The target is a peroxiredoxin family protein from Chitinophaga.

Target sequence: MVVIVFSVDCDHCKHLTTDIIKNIDKFKNKQVLMITPFGPQPMAQYYSDFKIANYPTITMASEPTRQIMYFYNLKEFPGVYFYDKKGNLIEKHFEGGVTAADLLK

Starting nanobody (VHH), numbered sequentially along the chain: QVQLQESGGGLVQPGGSLRLSCAASGSTIIYSAMGWYRQAPGKQREQVATILKDGSTDYADSVKGRFTISRDNAKNTVYLQMNSLKPEDTAVYYCNAFRTDRRGRIDDSWGQGTQVTVSS

All structures here are computer models, and every effect on binding is predicted from them rather than measured.

The first mutant puts tyrosine in place of Asp108, in the nanobody's CDR3, and the swap is predicted to be damaging. The aspartate forms a salt bridge with the target's Arg66 and a hydrogen bond with its Tyr70. The tyrosine cannot be placed with confidence, so its contacts are unknown, but losing the negative charge opposite Arg66 is a likely cost.

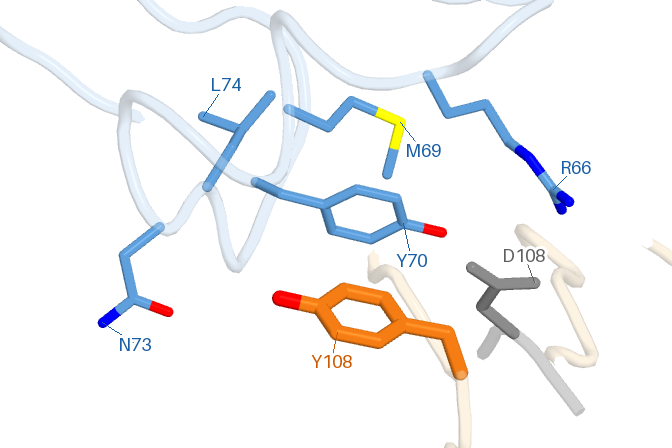
Tyrosine in place of Asp108 near the target's Arg66, Met69 and Tyr70, with the old side chain in gray, the new one in orange and target residues in blue. The close-ups each come from a single predicted structure, whose polar contacts are dashed; the text counts only contacts that most of the models share.

With glycine in place of Arg103, also in CDR3, computed binding is about unchanged. The arginine lies against the target's His12 and hydrogen-bonds to it through the backbone, while glycine only grazes His12 and Glu76. Elsewhere, the binder's Lys53 gains packing against the target's Asp9. The His12 contact seems to count for little, and the starting design is kept.

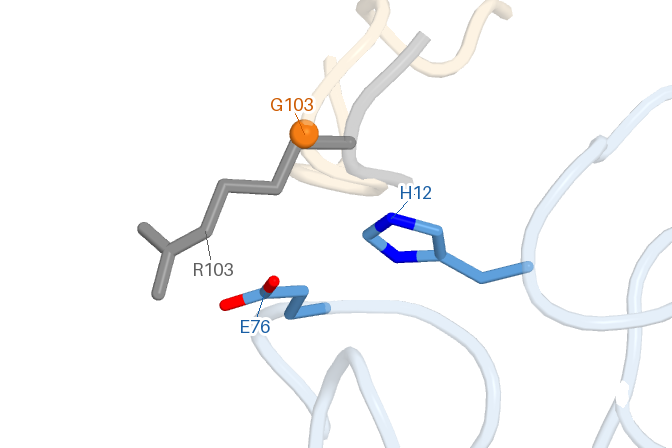
Glycine in place of Arg103, with the target's His12 and Glu76.

Serine in place of Arg103 is predicted to be tolerated. The packing against His12 disappears, but the backbone hydrogen bond remains, as it needs no particular side chain. Again the long, positively charged arginine looks dispensable, though removing it brings no gain.

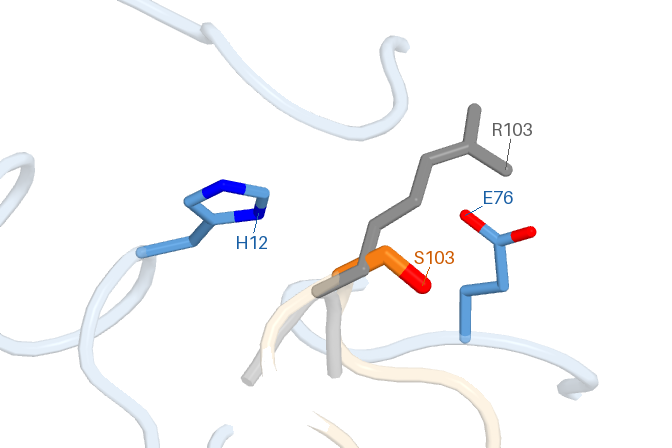
Serine in place of Arg103, with the target's His12 and Glu76.

A mutant with asparagine in place of CDR3's Gly104 ranks level with the starting design. Both residues make a backbone-to-backbone hydrogen bond with the target's Phe77. The asparagine also rests against Cys10, His12 and Phe77, and hydrogen-bonds to His12. Within the binder, Arg103 loses its own bond to His12, while Trp110 gains one to the target's Tyr70. The added contacts yield no net benefit, perhaps in part because one bond to His12 simply replaces another.

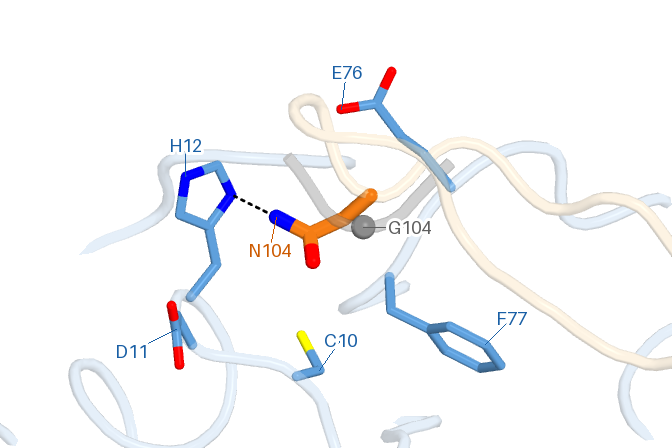
Asparagine in place of Gly104, with the target's Cys10, His12 and Phe77.

Tyrosine in place of Phe98, in CDR3, is expected to reduce affinity. The phenylalanine sits against the target's Phe38, Arg66, Met69 and Phe77, a largely nonpolar patch. The modelling gives no reliable position for the tyrosine. Since it differs only by a hydroxyl, the site may lack either the room or a hydrogen-bonding partner for that group.

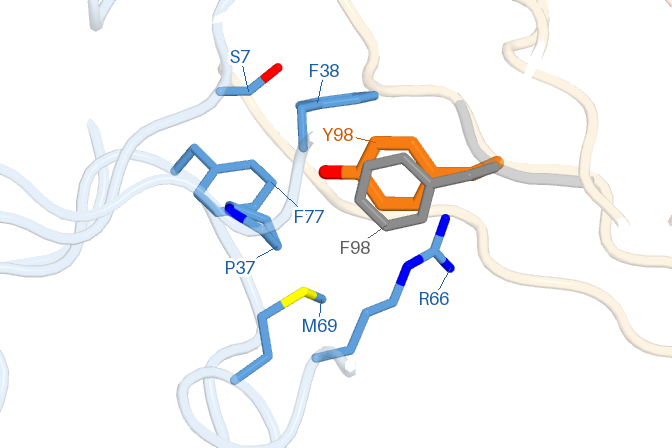
Tyrosine in place of Phe98, with the target's Phe38, Arg66, Met69 and Phe77.

In CDR2, glutamate in place of Asp58 leaves computed binding much as it was. The aspartate packs against the target's Gly39, Gln41 and Pro42 and accepts a hydrogen bond from the backbone of Gln41. Glutamate keeps all of this except the Pro42 contact, and the binder's Phe98 picks up the target's Pro37. Either acid appears able to reach the backbone at this end of the helix.

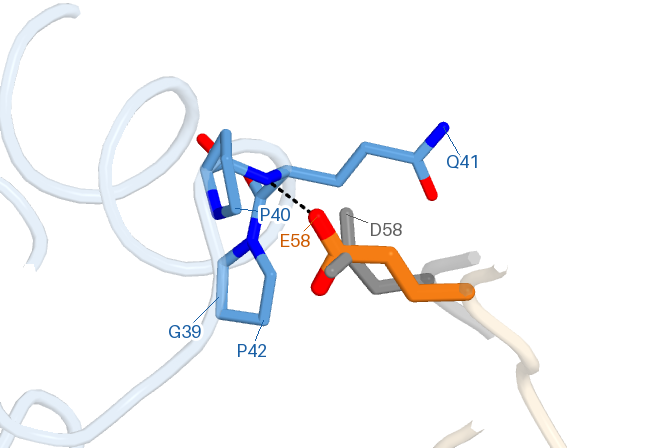
Glutamate in place of Asp58, with the target's Gly39, Gln41 and Pro42.

Glutamate in place of Asp108 is predicted to be advantageous. It preserves the salt bridge with the target's Arg66 and the hydrogen bond with Tyr70, and it also packs against Tyr70. The extra methylene group probably lets the side chain lie along the aromatic ring while its carboxylate still meets both partners. This mutant becomes the best design so far, and Glu108 is carried forward.

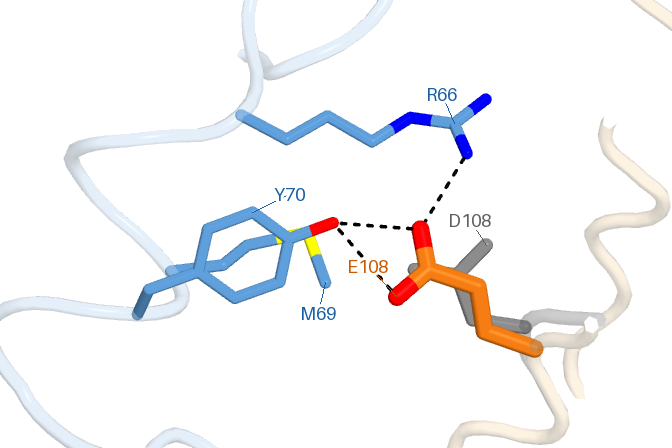
Glutamate in place of Asp108, with the target's Arg66, Met69 and Tyr70.

Asparagine in place of Tyr31, in CDR1, ranks alongside the best design so far. Neither residue has a lasting contact with the target, so trading an aromatic ring for a small amide has little to act on.

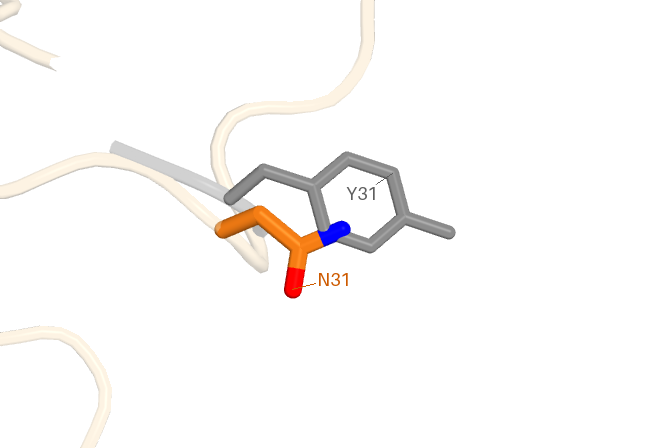
Asparagine in place of Tyr31, with no target residue close enough to be drawn.

Threonine in place of CDR3's Arg102 is predicted to be tolerated. The arginine only skims the target's Asp11 and His12, and the threonine skims His12 alone. Although Asp11 carries the opposite charge, the arginine forms no salt bridge with it, which may be why it is so easily replaced.

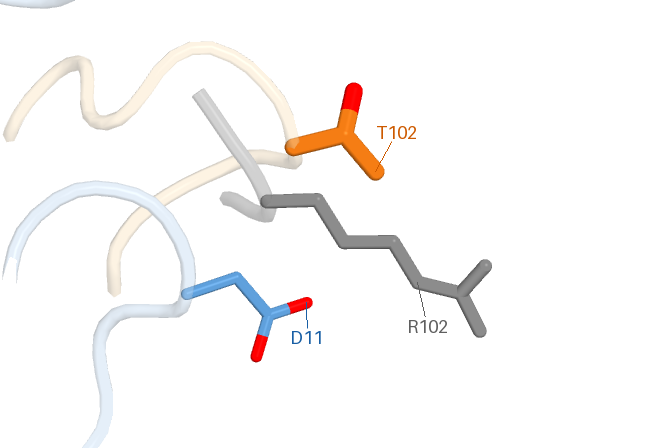
Threonine in place of Arg102, with the target's Asp11.

Computed binding holds steady with asparagine in place of Asp54, in CDR2. The swap removes a negative charge while keeping nearly the same shape, and neither side chain engages the target consistently.

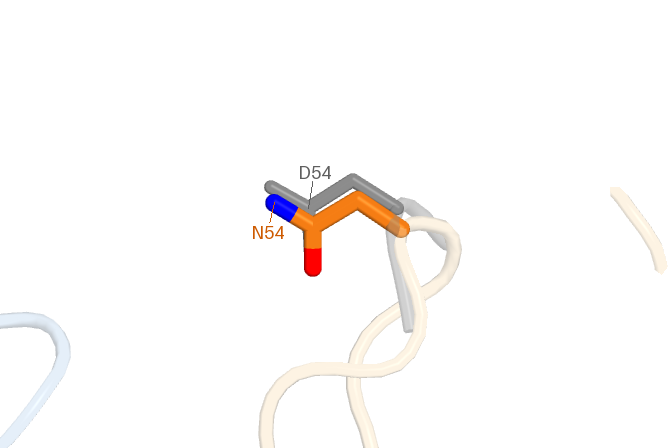
Asparagine in place of Asp54, with no target residue close enough to be drawn.

Glycine in place of Arg103, now in the design carrying Glu108, again makes no real difference to the ranking. This time both residues hydrogen-bond to the target's His12 through the backbone. Glycine is thus neutral whether that bond survives or not, which suggests that it adds little.

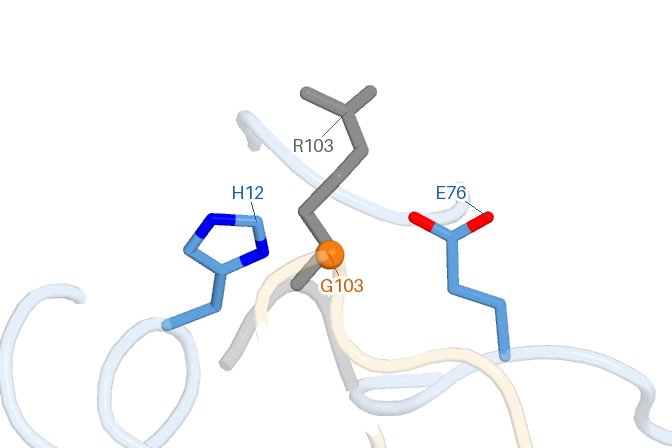
Glycine in place of Arg103 in the Glu108 design, with the target's His12 and Glu76.

With asparagine in place of Arg102, affinity is expected to stay about the same. Faint contact with the target's Asp11 and His12 shrinks to faint contact with His12, just as with threonine. This position does not seem to need a positive charge.

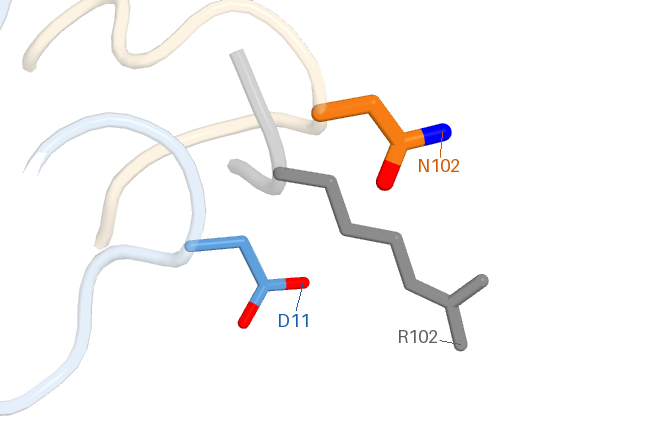
Asparagine in place of Arg102, with the target's Asp11.

Computed binding goes down with serine in place of Asp58. Serine still lies against the target's Gly39, Gln41 and Pro42 and still hydrogen-bonds to Gln41, but the bond to that residue's backbone is gone. Aspartate and glutamate both make that bond and rank alike, so a carboxylate facing the backbone NH is probably what matters. A short, neutral hydroxyl seems a poor substitute.

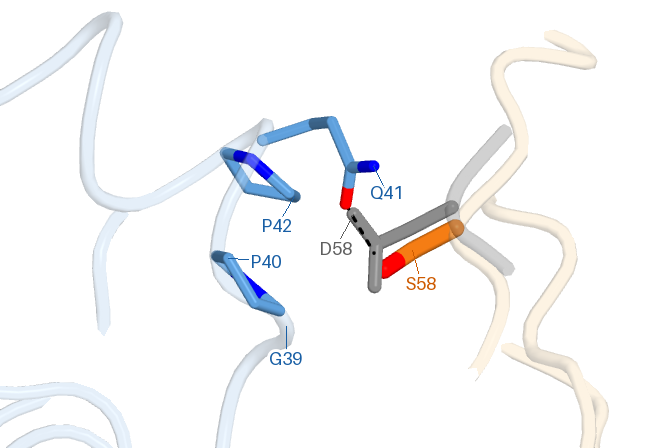
Serine in place of Asp58, with the target's Gly39, Gln41 and Pro42.

The mutant with leucine in place of Glu108 ranks far worse than the best design so far. Glutamate supplies the salt bridge to the target's Arg66 along with the hydrogen bond and packing at Tyr70. Leucine's placement is too uncertain to describe, but its hydrocarbon side chain can make neither polar interaction, and it would leave Arg66 without this charged partner.

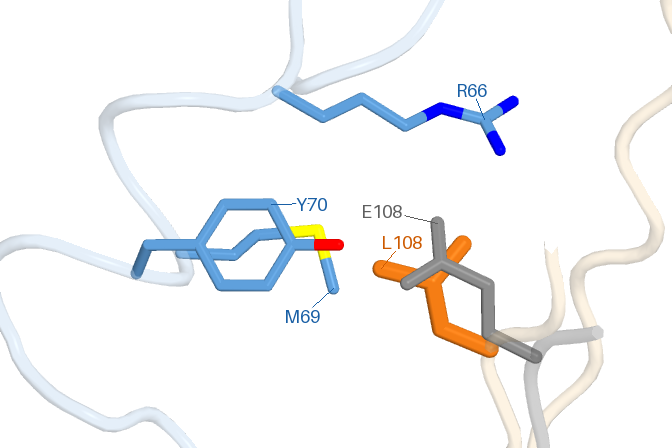
Leucine in place of Glu108, with the target's Arg66, Met69 and Tyr70.

Phenylalanine in place of Glu108 is expected to reduce affinity sharply. An aromatic ring could in principle stack on the target's Arg66 or Tyr70, yet no dependable arrangement emerges to replace the salt bridge and hydrogen bond. With tyrosine, leucine and phenylalanine all losing to an acid, the negative charge looks like the main requirement here.

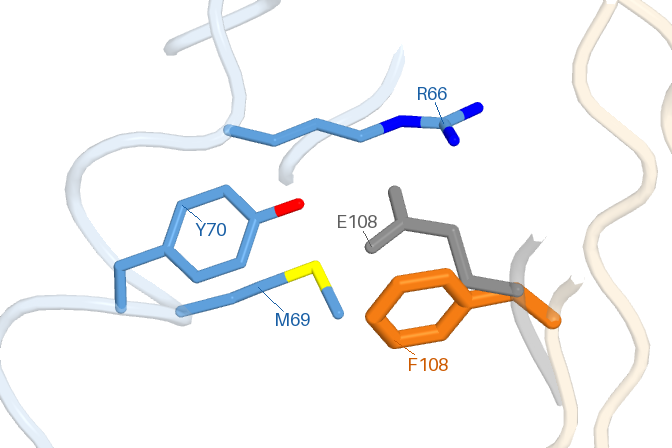
Phenylalanine in place of Glu108, with the target's Arg66, Met69 and Tyr70.

With leucine in place of Phe98, computed binding goes up. Leucine stays against the target's Phe38 and Arg66 but gives up Met69 and Phe77. Around it, the binder's Ala33 now packs against Phe38, its Tyr37 against Arg66 and its Lys53 against Asp9. Hydrogen bonds are lost from the binder's Tyr37 to the backbone of Pro64, and from the backbone of its Arg103 to His12. A smaller nonpolar side chain may let the surrounding binder surface settle closer, a reading that also fits the poor result with the larger tyrosine. Leu98 joins Glu108 in the best design so far.

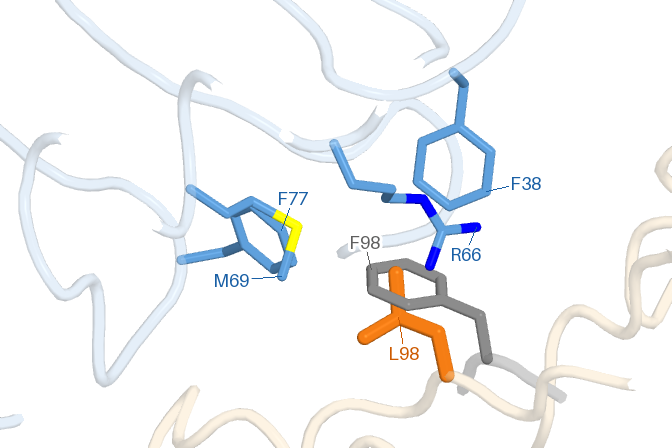
Leucine in place of Phe98, with the target's Phe38, Arg66, Met69 and Phe77.

Lysine in place of Arg105, in CDR3, is predicted to be tolerated. Both side chains are long and positive, and both merely brush the target's Lys75 and Glu76, with no salt bridge to the glutamate.

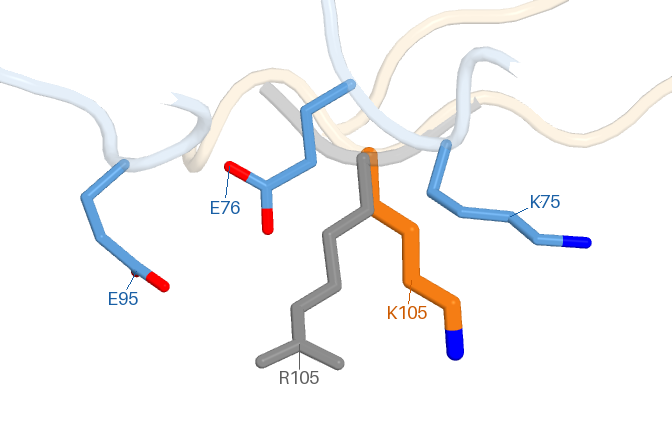
Lysine in place of Arg105, with the target's Lys75, Glu76 and Glu95.

Isoleucine in place of Arg105 ranks about even with the best design so far. The arginine's glancing contacts give way to packing against the target's Glu76, and the binder's Lys53 forms a salt bridge with Asp9. These gains do not show in the outcome, and the contacts do not say why. Position 105 appears to accept charged and nonpolar residues alike.

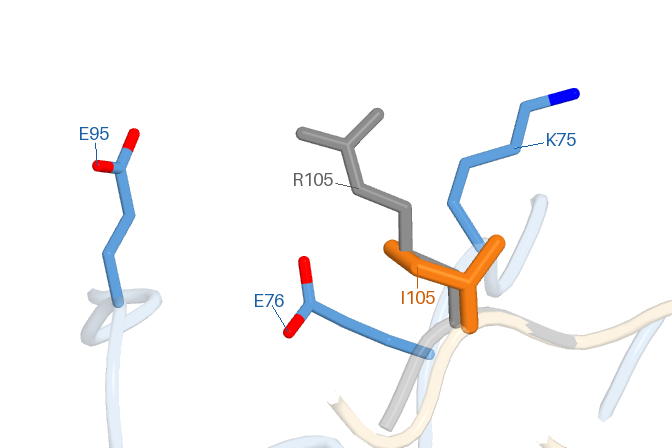
Isoleucine in place of Arg105, with the target's Lys75, Glu76 and Glu95.

Tyrosine in place of Thr57, in CDR2, has little effect on computed binding. Despite its size, the ring makes no more than the threonine's marginal contact with the target's Gln41. The salt bridge from the binder's Lys53 to Asp9 appears here too, again without a better ranking, so Thr57 stays.

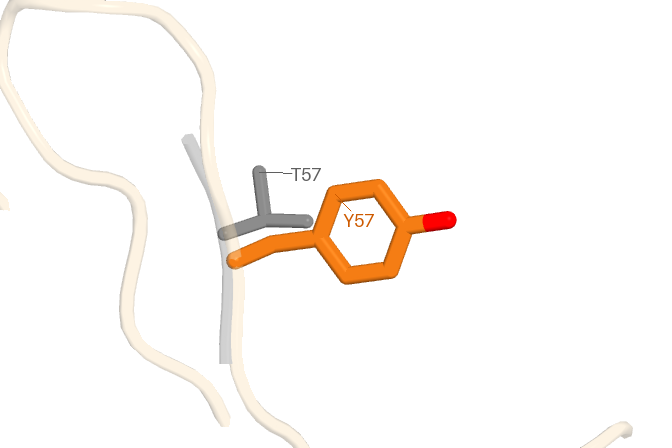
Tyrosine in place of Thr57, with no target residue close enough to be drawn.

The best design overall carries glutamate in place of Asp108 and leucine in place of Phe98. It ranks far better than the starting nanobody, although confidence in its modelled interface is only moderate.

Final sequence: QVQLQESGGGLVQPGGSLRLSCAASGSTIIYSAMGWYRQAPGKQREQVATILKDGSTDYADSVKGRFTISRDNAKNTVYLQMNSLKPEDTAVYYCNALRTDRRGRIDESWGQGTQVTVSS

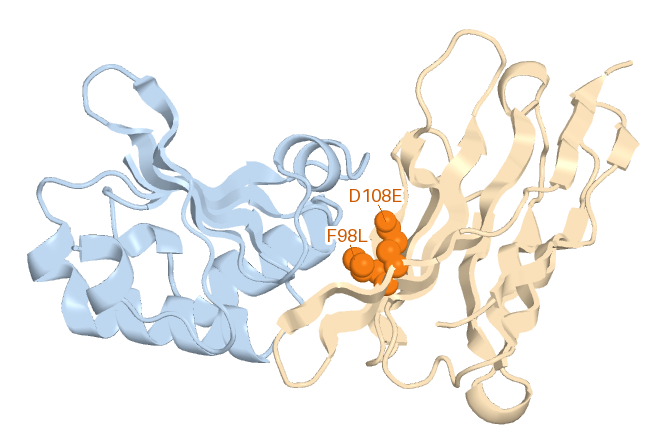
The final complex, with the target in pale blue, the binder in pale orange and the side chains that differ from the start, Leu98 and Glu108, as orange spheres.

For this target, the predictions favor an acid at binder position 108, facing the target's Arg66 and Tyr70, with glutamate preferred to aspartate. They favor a compact nonpolar residue at 98, against Phe38 and Arg66, where leucine outranks phenylalanine. At 58 they favor a carboxylate of either length, bonded to the backbone of the target's Gln41.

Other binder residues support the modelled interface but were never varied, so their worth is untested. Tyr37 and Asn96 hydrogen-bond to Arg66, and Trp110 to Tyr70. Leu52 covers Phe38 and Pro42, while Ile106 lies against Met69 and the loop from Leu74 to Phe77. The backbones of Ile106 and Gly104 pair with that loop.

The swaps to avoid, by these predictions, are nonpolar or aromatic residues at 108, tyrosine at 98 and serine at 58. Those tried at binder positions 31, 54, 57 and 102 to 105 are tolerated but offer no computed gain, even when they add contacts.